Biochemist: The target is a DNA methylase from Helsingorvirus, with this sequence: MNDRIKILNKLADEIKSLPVLVIGTHNQNILEGSDDRYGLIFIDGDHSAEQVEKDIVNAWKALNPGGAIAINNCKPYTKEMQTMPRMQSQWTGDTWRAVEGFKKEYPAIRTQDLGGKYGMIAIHKTKRKGKTPKIGFIDNESTYEEMRAIWDKED

The starting minibinder is: MRPRYVVLLEQAGQRVRVDIPLELIGGVPHPRDPRVRPDSPMPPAELEAAAERALDEMRRLIRGEDR

Folding the sequences together gives this model.
Amino acid sequence: MNDRIKILNKLADEIKSLPVLVIGTHNQNILEGSDDRYGLIFIDGDHSAEQVEKDIVNAWKALNPGGAIAINNCKPYTKEMQTMPRMQSQWTGDTWRAVEGFKKEYPAIRTQDLGGKYGMIAIHKTKRKGKTPKIGFIDNESTYEEMRAIWDKED
Amino acid sequence: MRPRYVVLLEQAGQRVRVDIPLELIGGVPHPRDPRVRPDSPMPPAELEAAAERALDEMRRLIRGEDR
């Protein structure tokens, strides 16, 4: 069992929230206009910050209270892994710009570093009513080097 | 009832939900018995195609393939 499925299963057990929905390139934007609800939503589709931002906003609407969003590929360990466009097979895109921007815009929403191969981050939806994330949180100002330095201090 | 994973697809012009239980055999997850739930009735061949597509996506997740 790879780290990814092991991490997802552990998170689902801890939050006691099911089912787990997988968002990939096969079903991008499929949650738009949907009233269905899920316990945990795994985002692993298009790795552009713009798409990841959209995926987060759509997933938040589709979460049960107390659920979570798990986002793959959030902490590239080299600059080459996060270039736009893609230049190598080991690649995260600029996913981190959406996730780090989210953290800055919504500091009251709990996030969690789940670890994993290229860094997986959980975003937790409280059972209490709170702010609903909206488009406009991508961090276009930080450099990769600045962000890597921050992650290095956290690690 | 405990479908662990859900795969959503577009098949034959409509959204289809496929519920996929995982069975652990020796600690290894195996997707089992997909349950296909279309919004509207579908021909059996399209249901089978949706099930196979959903199983393929789960197998990719389990293998840990990079995208």

Structural biologist: All the structures and binding effects here come from computation, not measurement.

Biochemist: The first variant carries Q11E and P44R, at binder positions with no lasting target contact. Good or bad for binding?

Structural biologist: Good, by prediction, so it becomes the parent, the design that further edits build on. Neither new residue holds the target, though the binder's Met1 gains contacts with the target's Asp13 and Lys16. The contacts don't clearly explain the gain.

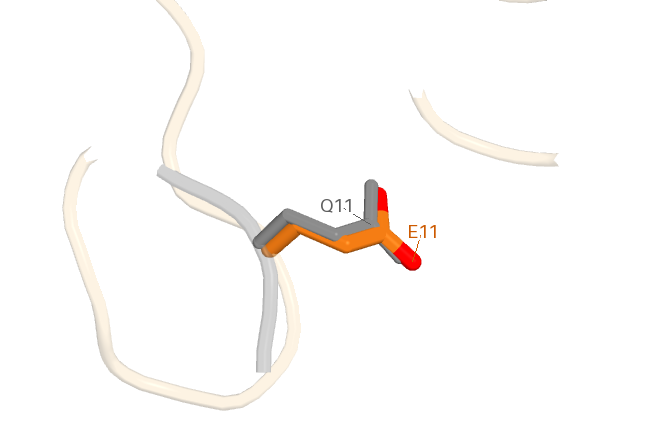
The Q11E site, with the old side chain gray and the new one orange; target residues, blue in close-ups, are too distant to appear. Here and below, any dashes link polar atoms that lie close in one sampled model; the description keeps to bonds found in a majority of the models.

Biochemist: The binder's Val6 lies against the target's Pro19, Leu21 and Tyr38, while Asp66 forms a salt bridge with target Arg4 and a hydrogen bond with Tyr118. Will V6W and D66M let the binder engage more strongly?

Structural biologist: No, less strongly, the prediction says. Trp6 keeps the backbone pairing with target Val20 and Val22 but loses Leu21. Met66 trades its polar bonds for packing around target Trp91. Either loss could be responsible.

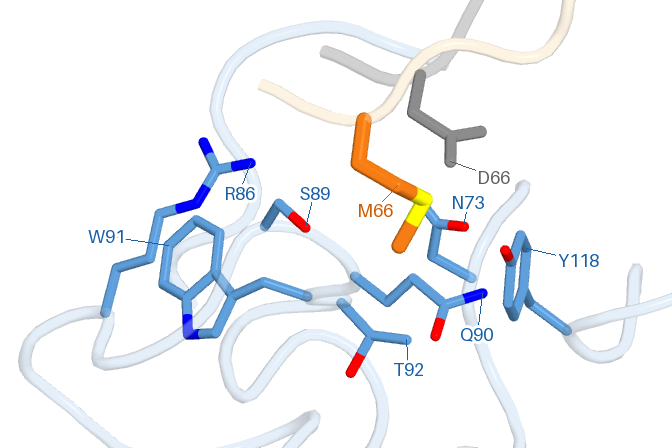
D66M, with target residues including Asn73, Gln90, Trp91 and Tyr118.

Biochemist: Binder Arg2 grazes target Leu18, and binder Leu8, on the first strand, rests on target Leu21 and Ile30. Do R2L and L8A tend to improve or spoil binding?

Structural biologist: They seem to do neither in the prediction, so the parent stays. Ala8 loses Leu21, while the binder's Pro3 gains target Ala12 and Val20. A loss and a gain may be cancelling.

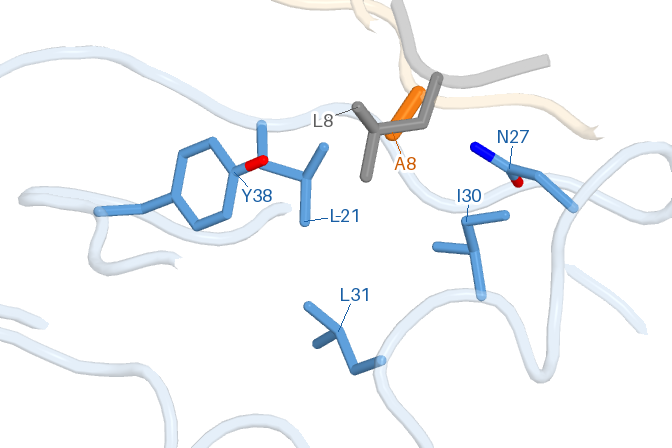
L8A, with target Leu21, Asn27 and Ile30.

Biochemist: Take Leu8 again, along with Glu57 on the binder's helix, which touches and hydrogen-bonds to target His26. Does L8M with E57P weaken or strengthen binding?

Structural biologist: It greatly weakens predicted binding. Met8 keeps leucine's contacts, while Pro57 touches His26 without the hydrogen bond. Proline lacks the backbone NH that a helix relies on, making it the likelier culprit, though it isn't tried alone.

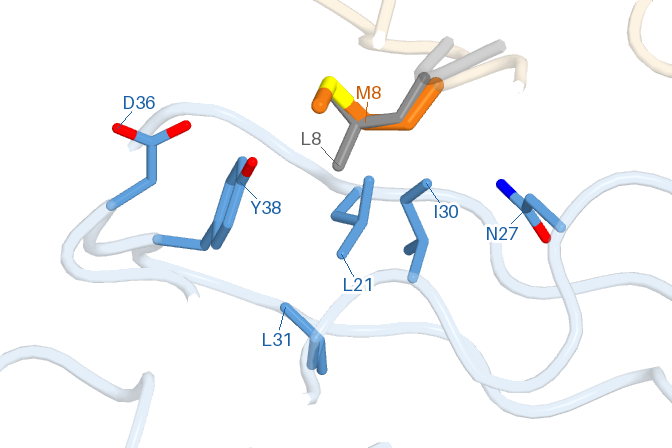
L8M, with target Leu21, Asn27 and Ile30.

Biochemist: Next come M1V, L8F, I62V and R67A. Met1 touches the target's Asp13, Lys16 and Leu18, Ile62 its Asn2 and Ile5, and Arg67 its Asp44 and Arg86. Good or bad for binding?

Structural biologist: Very bad, as modelled. Phe8 keeps leucine's partners, but Val1 only brushes Asp13, Val62 loses a backbone hydrogen bond to Asn2, and Ala67 lets go, giving up a salt bridge to Asp44. These losses may add up.

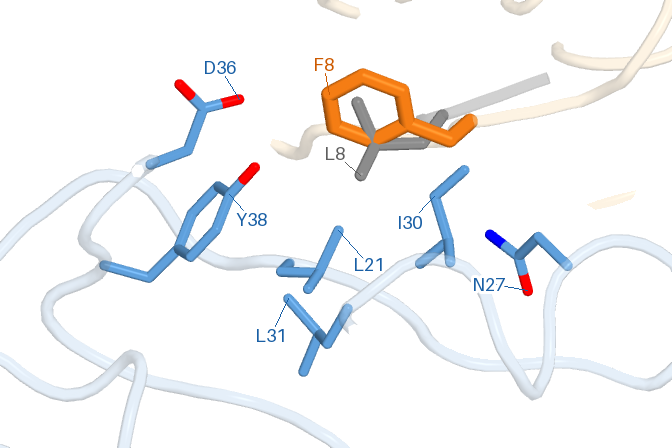
L8F, with target Leu21, Ile30 and Tyr38.

Biochemist: Val7, on the binder's first strand, hardly reaches target His26. Will V7F let the binder engage more strongly?

Structural biologist: Yes, more strongly in the prediction, and this becomes the parent. Phe7 lies against target Val22, while the binder's Tyr5 exchanges Val22 for target Leu8. The larger ring probably covers hydrophobic surface that valine cannot reach.

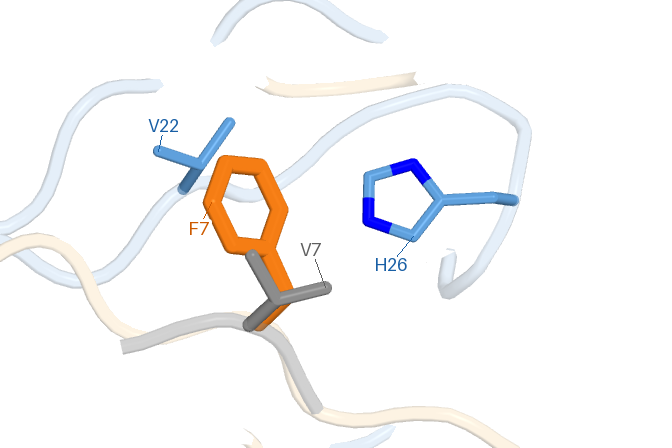
V7F, with target Val22 and His26.

Biochemist: Now L8I, E57D, D66N and R67A. In the parent, Leu8 meets the target's Leu21 and Ile30, Glu57 its His26, Asp66 its Lys117 and Tyr118, and Arg67 its Asp44 and Arg86. Does this set improve or spoil binding?

Structural biologist: It is expected to spoil it. Ile8 keeps the same partners and Asp57 hydrogen-bonds to His26. Neutral Asn66 gives up the Lys117 salt bridge for hydrogen bonds to target Asn73 and Trp91, and Ala67 loses Asp44. Removing those tail charges is a plausible cause.

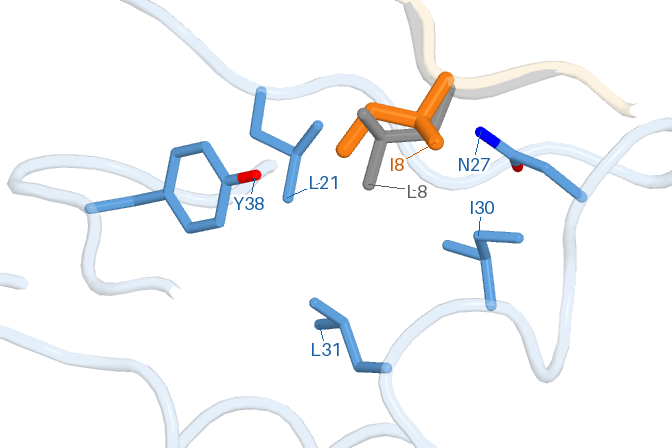
L8I, with target Leu21, Asn27 and Ile30.

Biochemist: The binder's Arg4 leans on target Pro19 and pairs with the backbone of Val20. Does R4W weaken or strengthen binding?

Structural biologist: Neither; predicted binding is steady, and the parent keeps arginine. Trp4 makes both of the same contacts, suggesting that the backbone matters more here than the side chain.

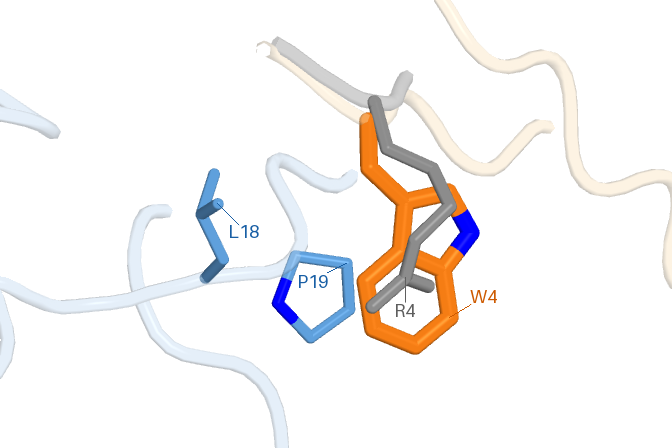
R4W, with target Leu18 and Pro19.

Biochemist: Suppose R4W comes with Y5L, R17K and L61F. Tyr5 touches the target's Ile5, Leu8 and Val20 and hydrogen-bonds to its Asn9. Arg17 skims its Pro19 and Tyr38, and Leu61 sits against its Ile5 and Phe42. Good or bad?

Structural biologist: Bad for predicted binding, by a wide margin. Lys17 gains a salt bridge to target Asp36 and Phe61 reaches additional residues, but Trp4 loses its backbone pairing and Leu5 scarcely meets the target. Losing tyrosine's ring and hydroxyl may loosen the strand, although Phe61 could also contribute.

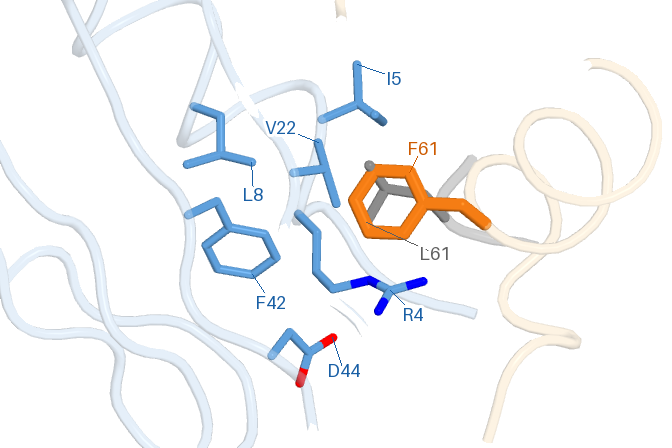
L61F, with target Arg4, Ile5, Val22 and Phe42.

Biochemist: Binder Phe7 covers the target's Val22, Leu8 its Leu21 and Ile30, and Glu57 its His26, while Glu65's backbone bonds to its Arg4. Will F7V, L8E, E57A and E65D let the binder engage more strongly?

Structural biologist: No, far less strongly by prediction. The binder cannot be placed reliably, so its new contacts are unknown. Undoing the helpful phenylalanine while putting a charge against hydrophobic residues is probably costly.

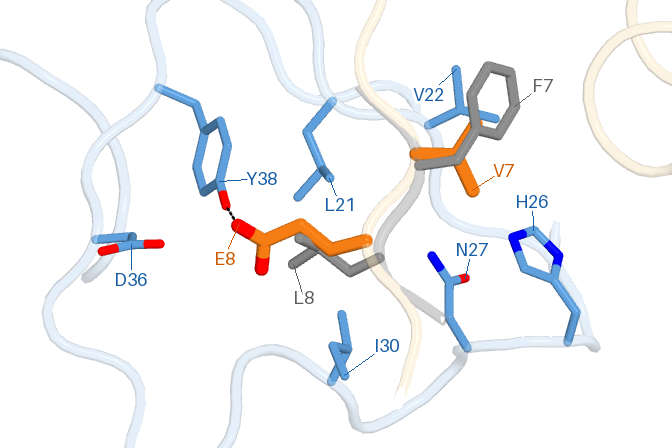
L8E and F7V, with target Leu21, Val22, His26 and Ile30.

Biochemist: What about L61F with E65D, D66S and R67D? That changes the leucine against target Ile5 and Phe42, and the tail that reaches target Arg4, Asp44, Lys117 and Tyr118. Does it tend to improve or spoil binding?

Structural biologist: It spoils computed binding badly. Phe61 adds contacts, but Asp65 loses the bond to Arg4, Ser66 disengages, and Asp67 keeps only a backbone bond to target Arg86. The tail's losses may explain it, or the ring may fit poorly.

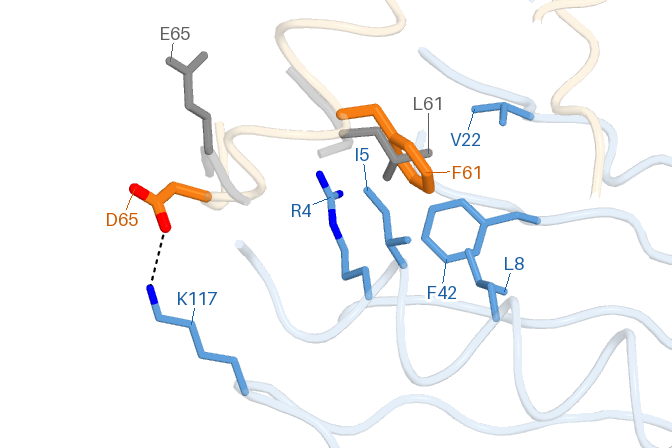
L61F and E65D, with target Arg4, Ile5, Phe42 and Lys117.

Biochemist: Pro29, on the binder's fourth strand, touches target Ile5, and Met42, in a binder loop, has no regular partner. Do P29L and M42L weaken or strengthen binding?

Structural biologist: They weaken it in the prediction. Leu29 keeps Ile5 and adds target Met1, while Leu42 stays off the interface. Elsewhere, binder Ile62 loses Ile5 and binder Met1 loses target Lys16, but no clear cause emerges.

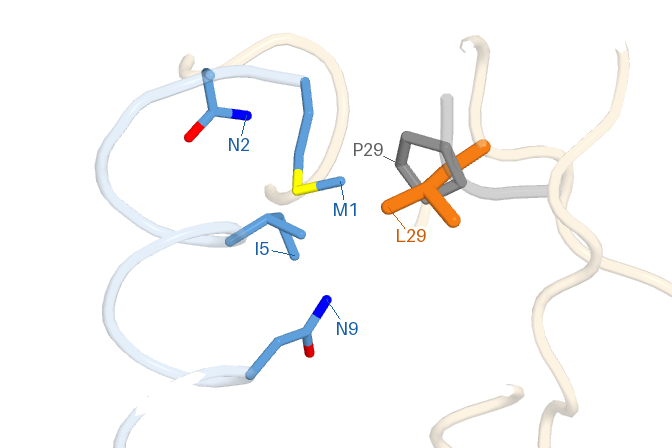
P29L, with target Met1, Asn2, Ile5 and Asn9.

Biochemist: Pair P29L with M1P instead, where the binder's Met1 lies on target Ala12, Lys16 and Leu18. Good or bad for binding?

Structural biologist: Bad, as predicted here. Leu29 again touches target Met1 and Ile5, but Pro1 finds no lasting contact. Losing methionine's packing with nothing nearby to replace it may be the cost.

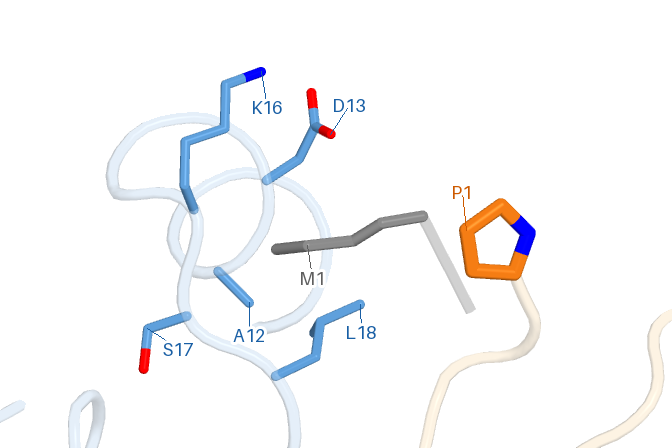
M1P, with target Ala12, Lys16 and Leu18.

Biochemist: Now combine M1P, P29L and M42L with R2L, at the arginine that grazes target Leu18. Will the binder engage more strongly?

Structural biologist: Yes, more strongly as modelled, and all four edits pass into the parent. Pro1 and Leu2 only brush the target and Leu29 holds its Ile5, but the binder's unchanged Pro3 settles onto target Ala12, Leu18 and Val20. Pro3 also gains contacts in the earlier variant containing R2L, so Leu2 may help seat its neighbour. R2L is never tried alone, however, so the credit belongs to the combination.

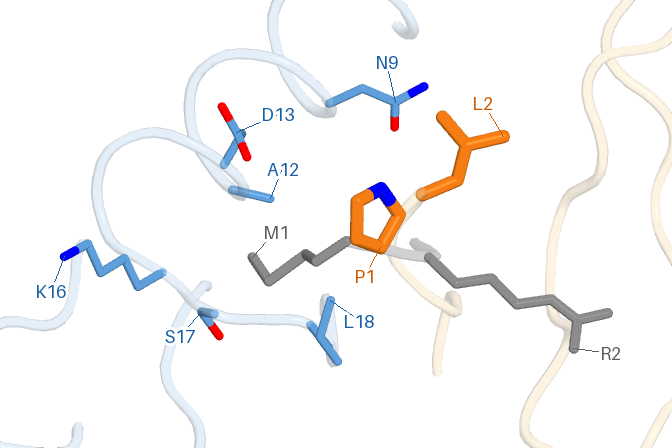
M1P and R2L, with target Asn9, Ala12 and Leu18.

Biochemist: In this parent, Ile62 and Arg67 make backbone hydrogen bonds to target Asn2 and Arg86, respectively. Do I62V and R67Y improve or spoil binding?

Structural biologist: They tend to spoil predicted binding. Both bonds survive, so the contacts don't explain it. Arginine's positive charge may suit the surroundings of target Asp44 and Asp46 better than tyrosine does.

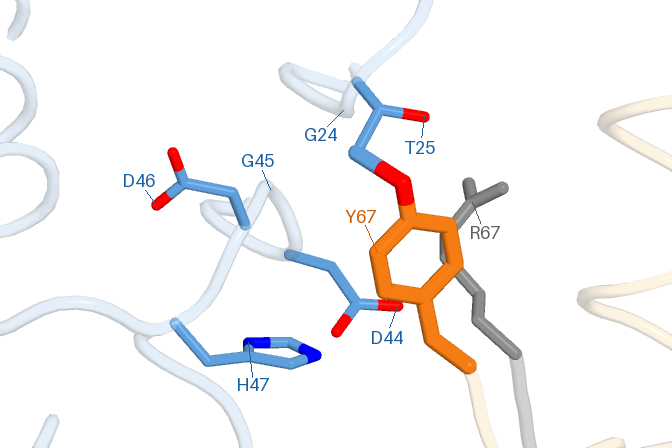
R67Y, with target Asp44, Gly45, Asp46 and His47.

Biochemist: Binder Val6 sits against target Pro19, Val20 and Leu21. Does V6I weaken or strengthen binding?

Structural biologist: Neither; modelled binding holds steady, and valine stays. Ile6 keeps the backbone pairing and touches target Pro19, Leu21 and Tyr38. Both residues are beta-branched and suit a strand, which probably makes them interchangeable here.

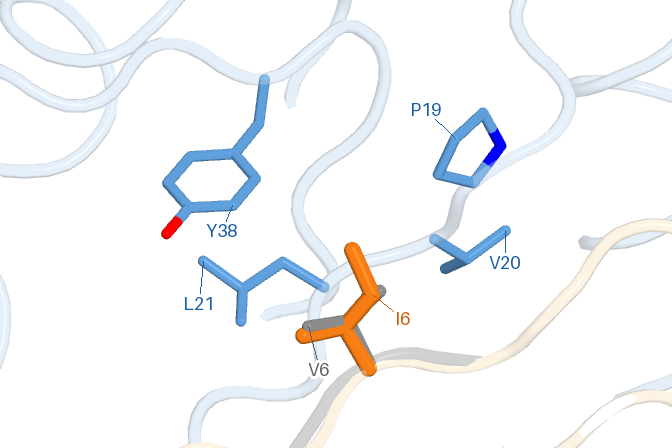
V6I, with target Pro19, Val20, Leu21 and Tyr38.

Biochemist: Binder Leu9 rests against target His26. Is L9F good or bad for binding?

Structural biologist: Neither good nor bad in the prediction, so the parent is unchanged. Phe9 meets the same histidine, and its ring apparently finds nothing more to cover.

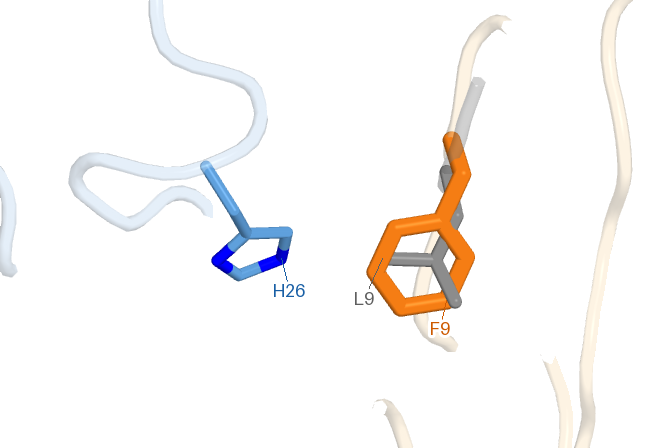
L9F, with target His26.

Biochemist: Leu61, on the binder's helix, nestles against target Ile5 and Leu8, and its backbone bonds to Asn2. Will L61P let the binder engage more strongly?

Structural biologist: No, far less strongly according to the prediction, which finds no dependable bound arrangement. Proline probably both distorts the helix and removes a hydrophobic anchor.

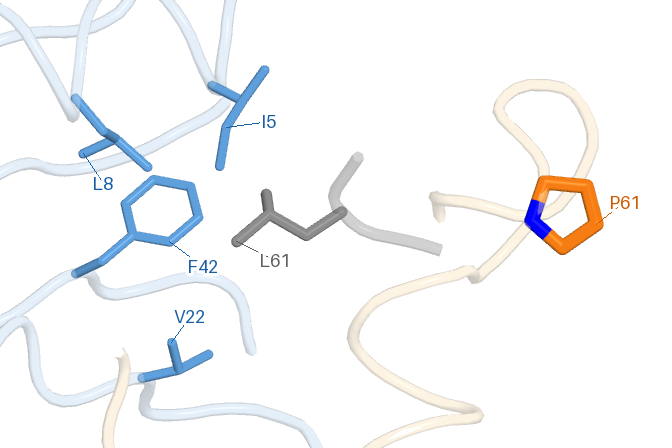
L61P laid onto the parent's pose, with target Ile5, Leu8, Val22 and Phe42.

Biochemist: Which design comes out best overall?

Structural biologist: The current parent, carrying M1P, R2L, V7F, Q11E, P29L, M42L and P44R. It is predicted to bind far better than the start, with a confidently modelled interface. Its sequence is: PLPRYVFLLEEAGQRVRVDIPLELIGGVLHPRDPRVRPDSPLPRAELEAAAERALDEMRRLIRGEDR

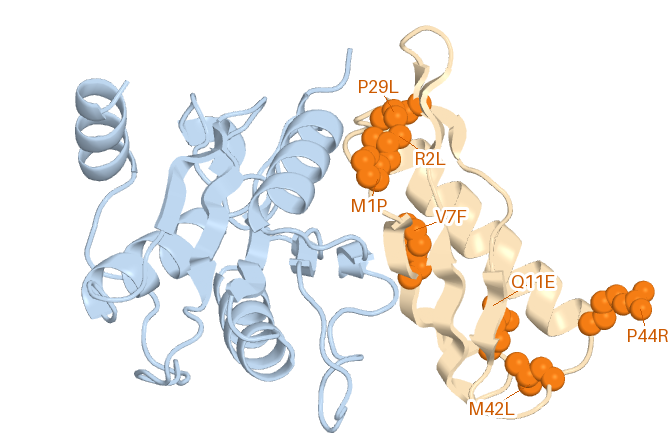
The whole final complex, with the target pale blue, the binder pale orange and side chains that differ from the start as orange spheres.

Biochemist: What does this target want from a binder?

Structural biologist: The predictions favor a strand whose positions 4 and 6 pair with the target's backbone at Leu18, Val20 and Val22. Along it, they favor Tyr5 against the target's helix, valine or isoleucine at 6, and a hydrophobic residue at 8 facing target Leu21 and Ile30. Phe7 over target Val22 is the one gain traced to a single edit, while positions 4 and 9 accept aromatic rings without benefit.

Around that strand, they favor the binder's Pro3 seated near target Ala12 and Leu18, and its Leu61 against target Ile5 and Leu8. In the tail, they favor keeping Arg67, and Asp66 near target Arg4 and Lys117, though that evidence comes from combined edits.

They disfavor proline in the binder's helix at 61 and probably 57. With less certainty, because other edits accompany them, they also disfavor tryptophan at 6, a negative charge at 8, phenylalanine at 61 and losing the tyrosine at 5.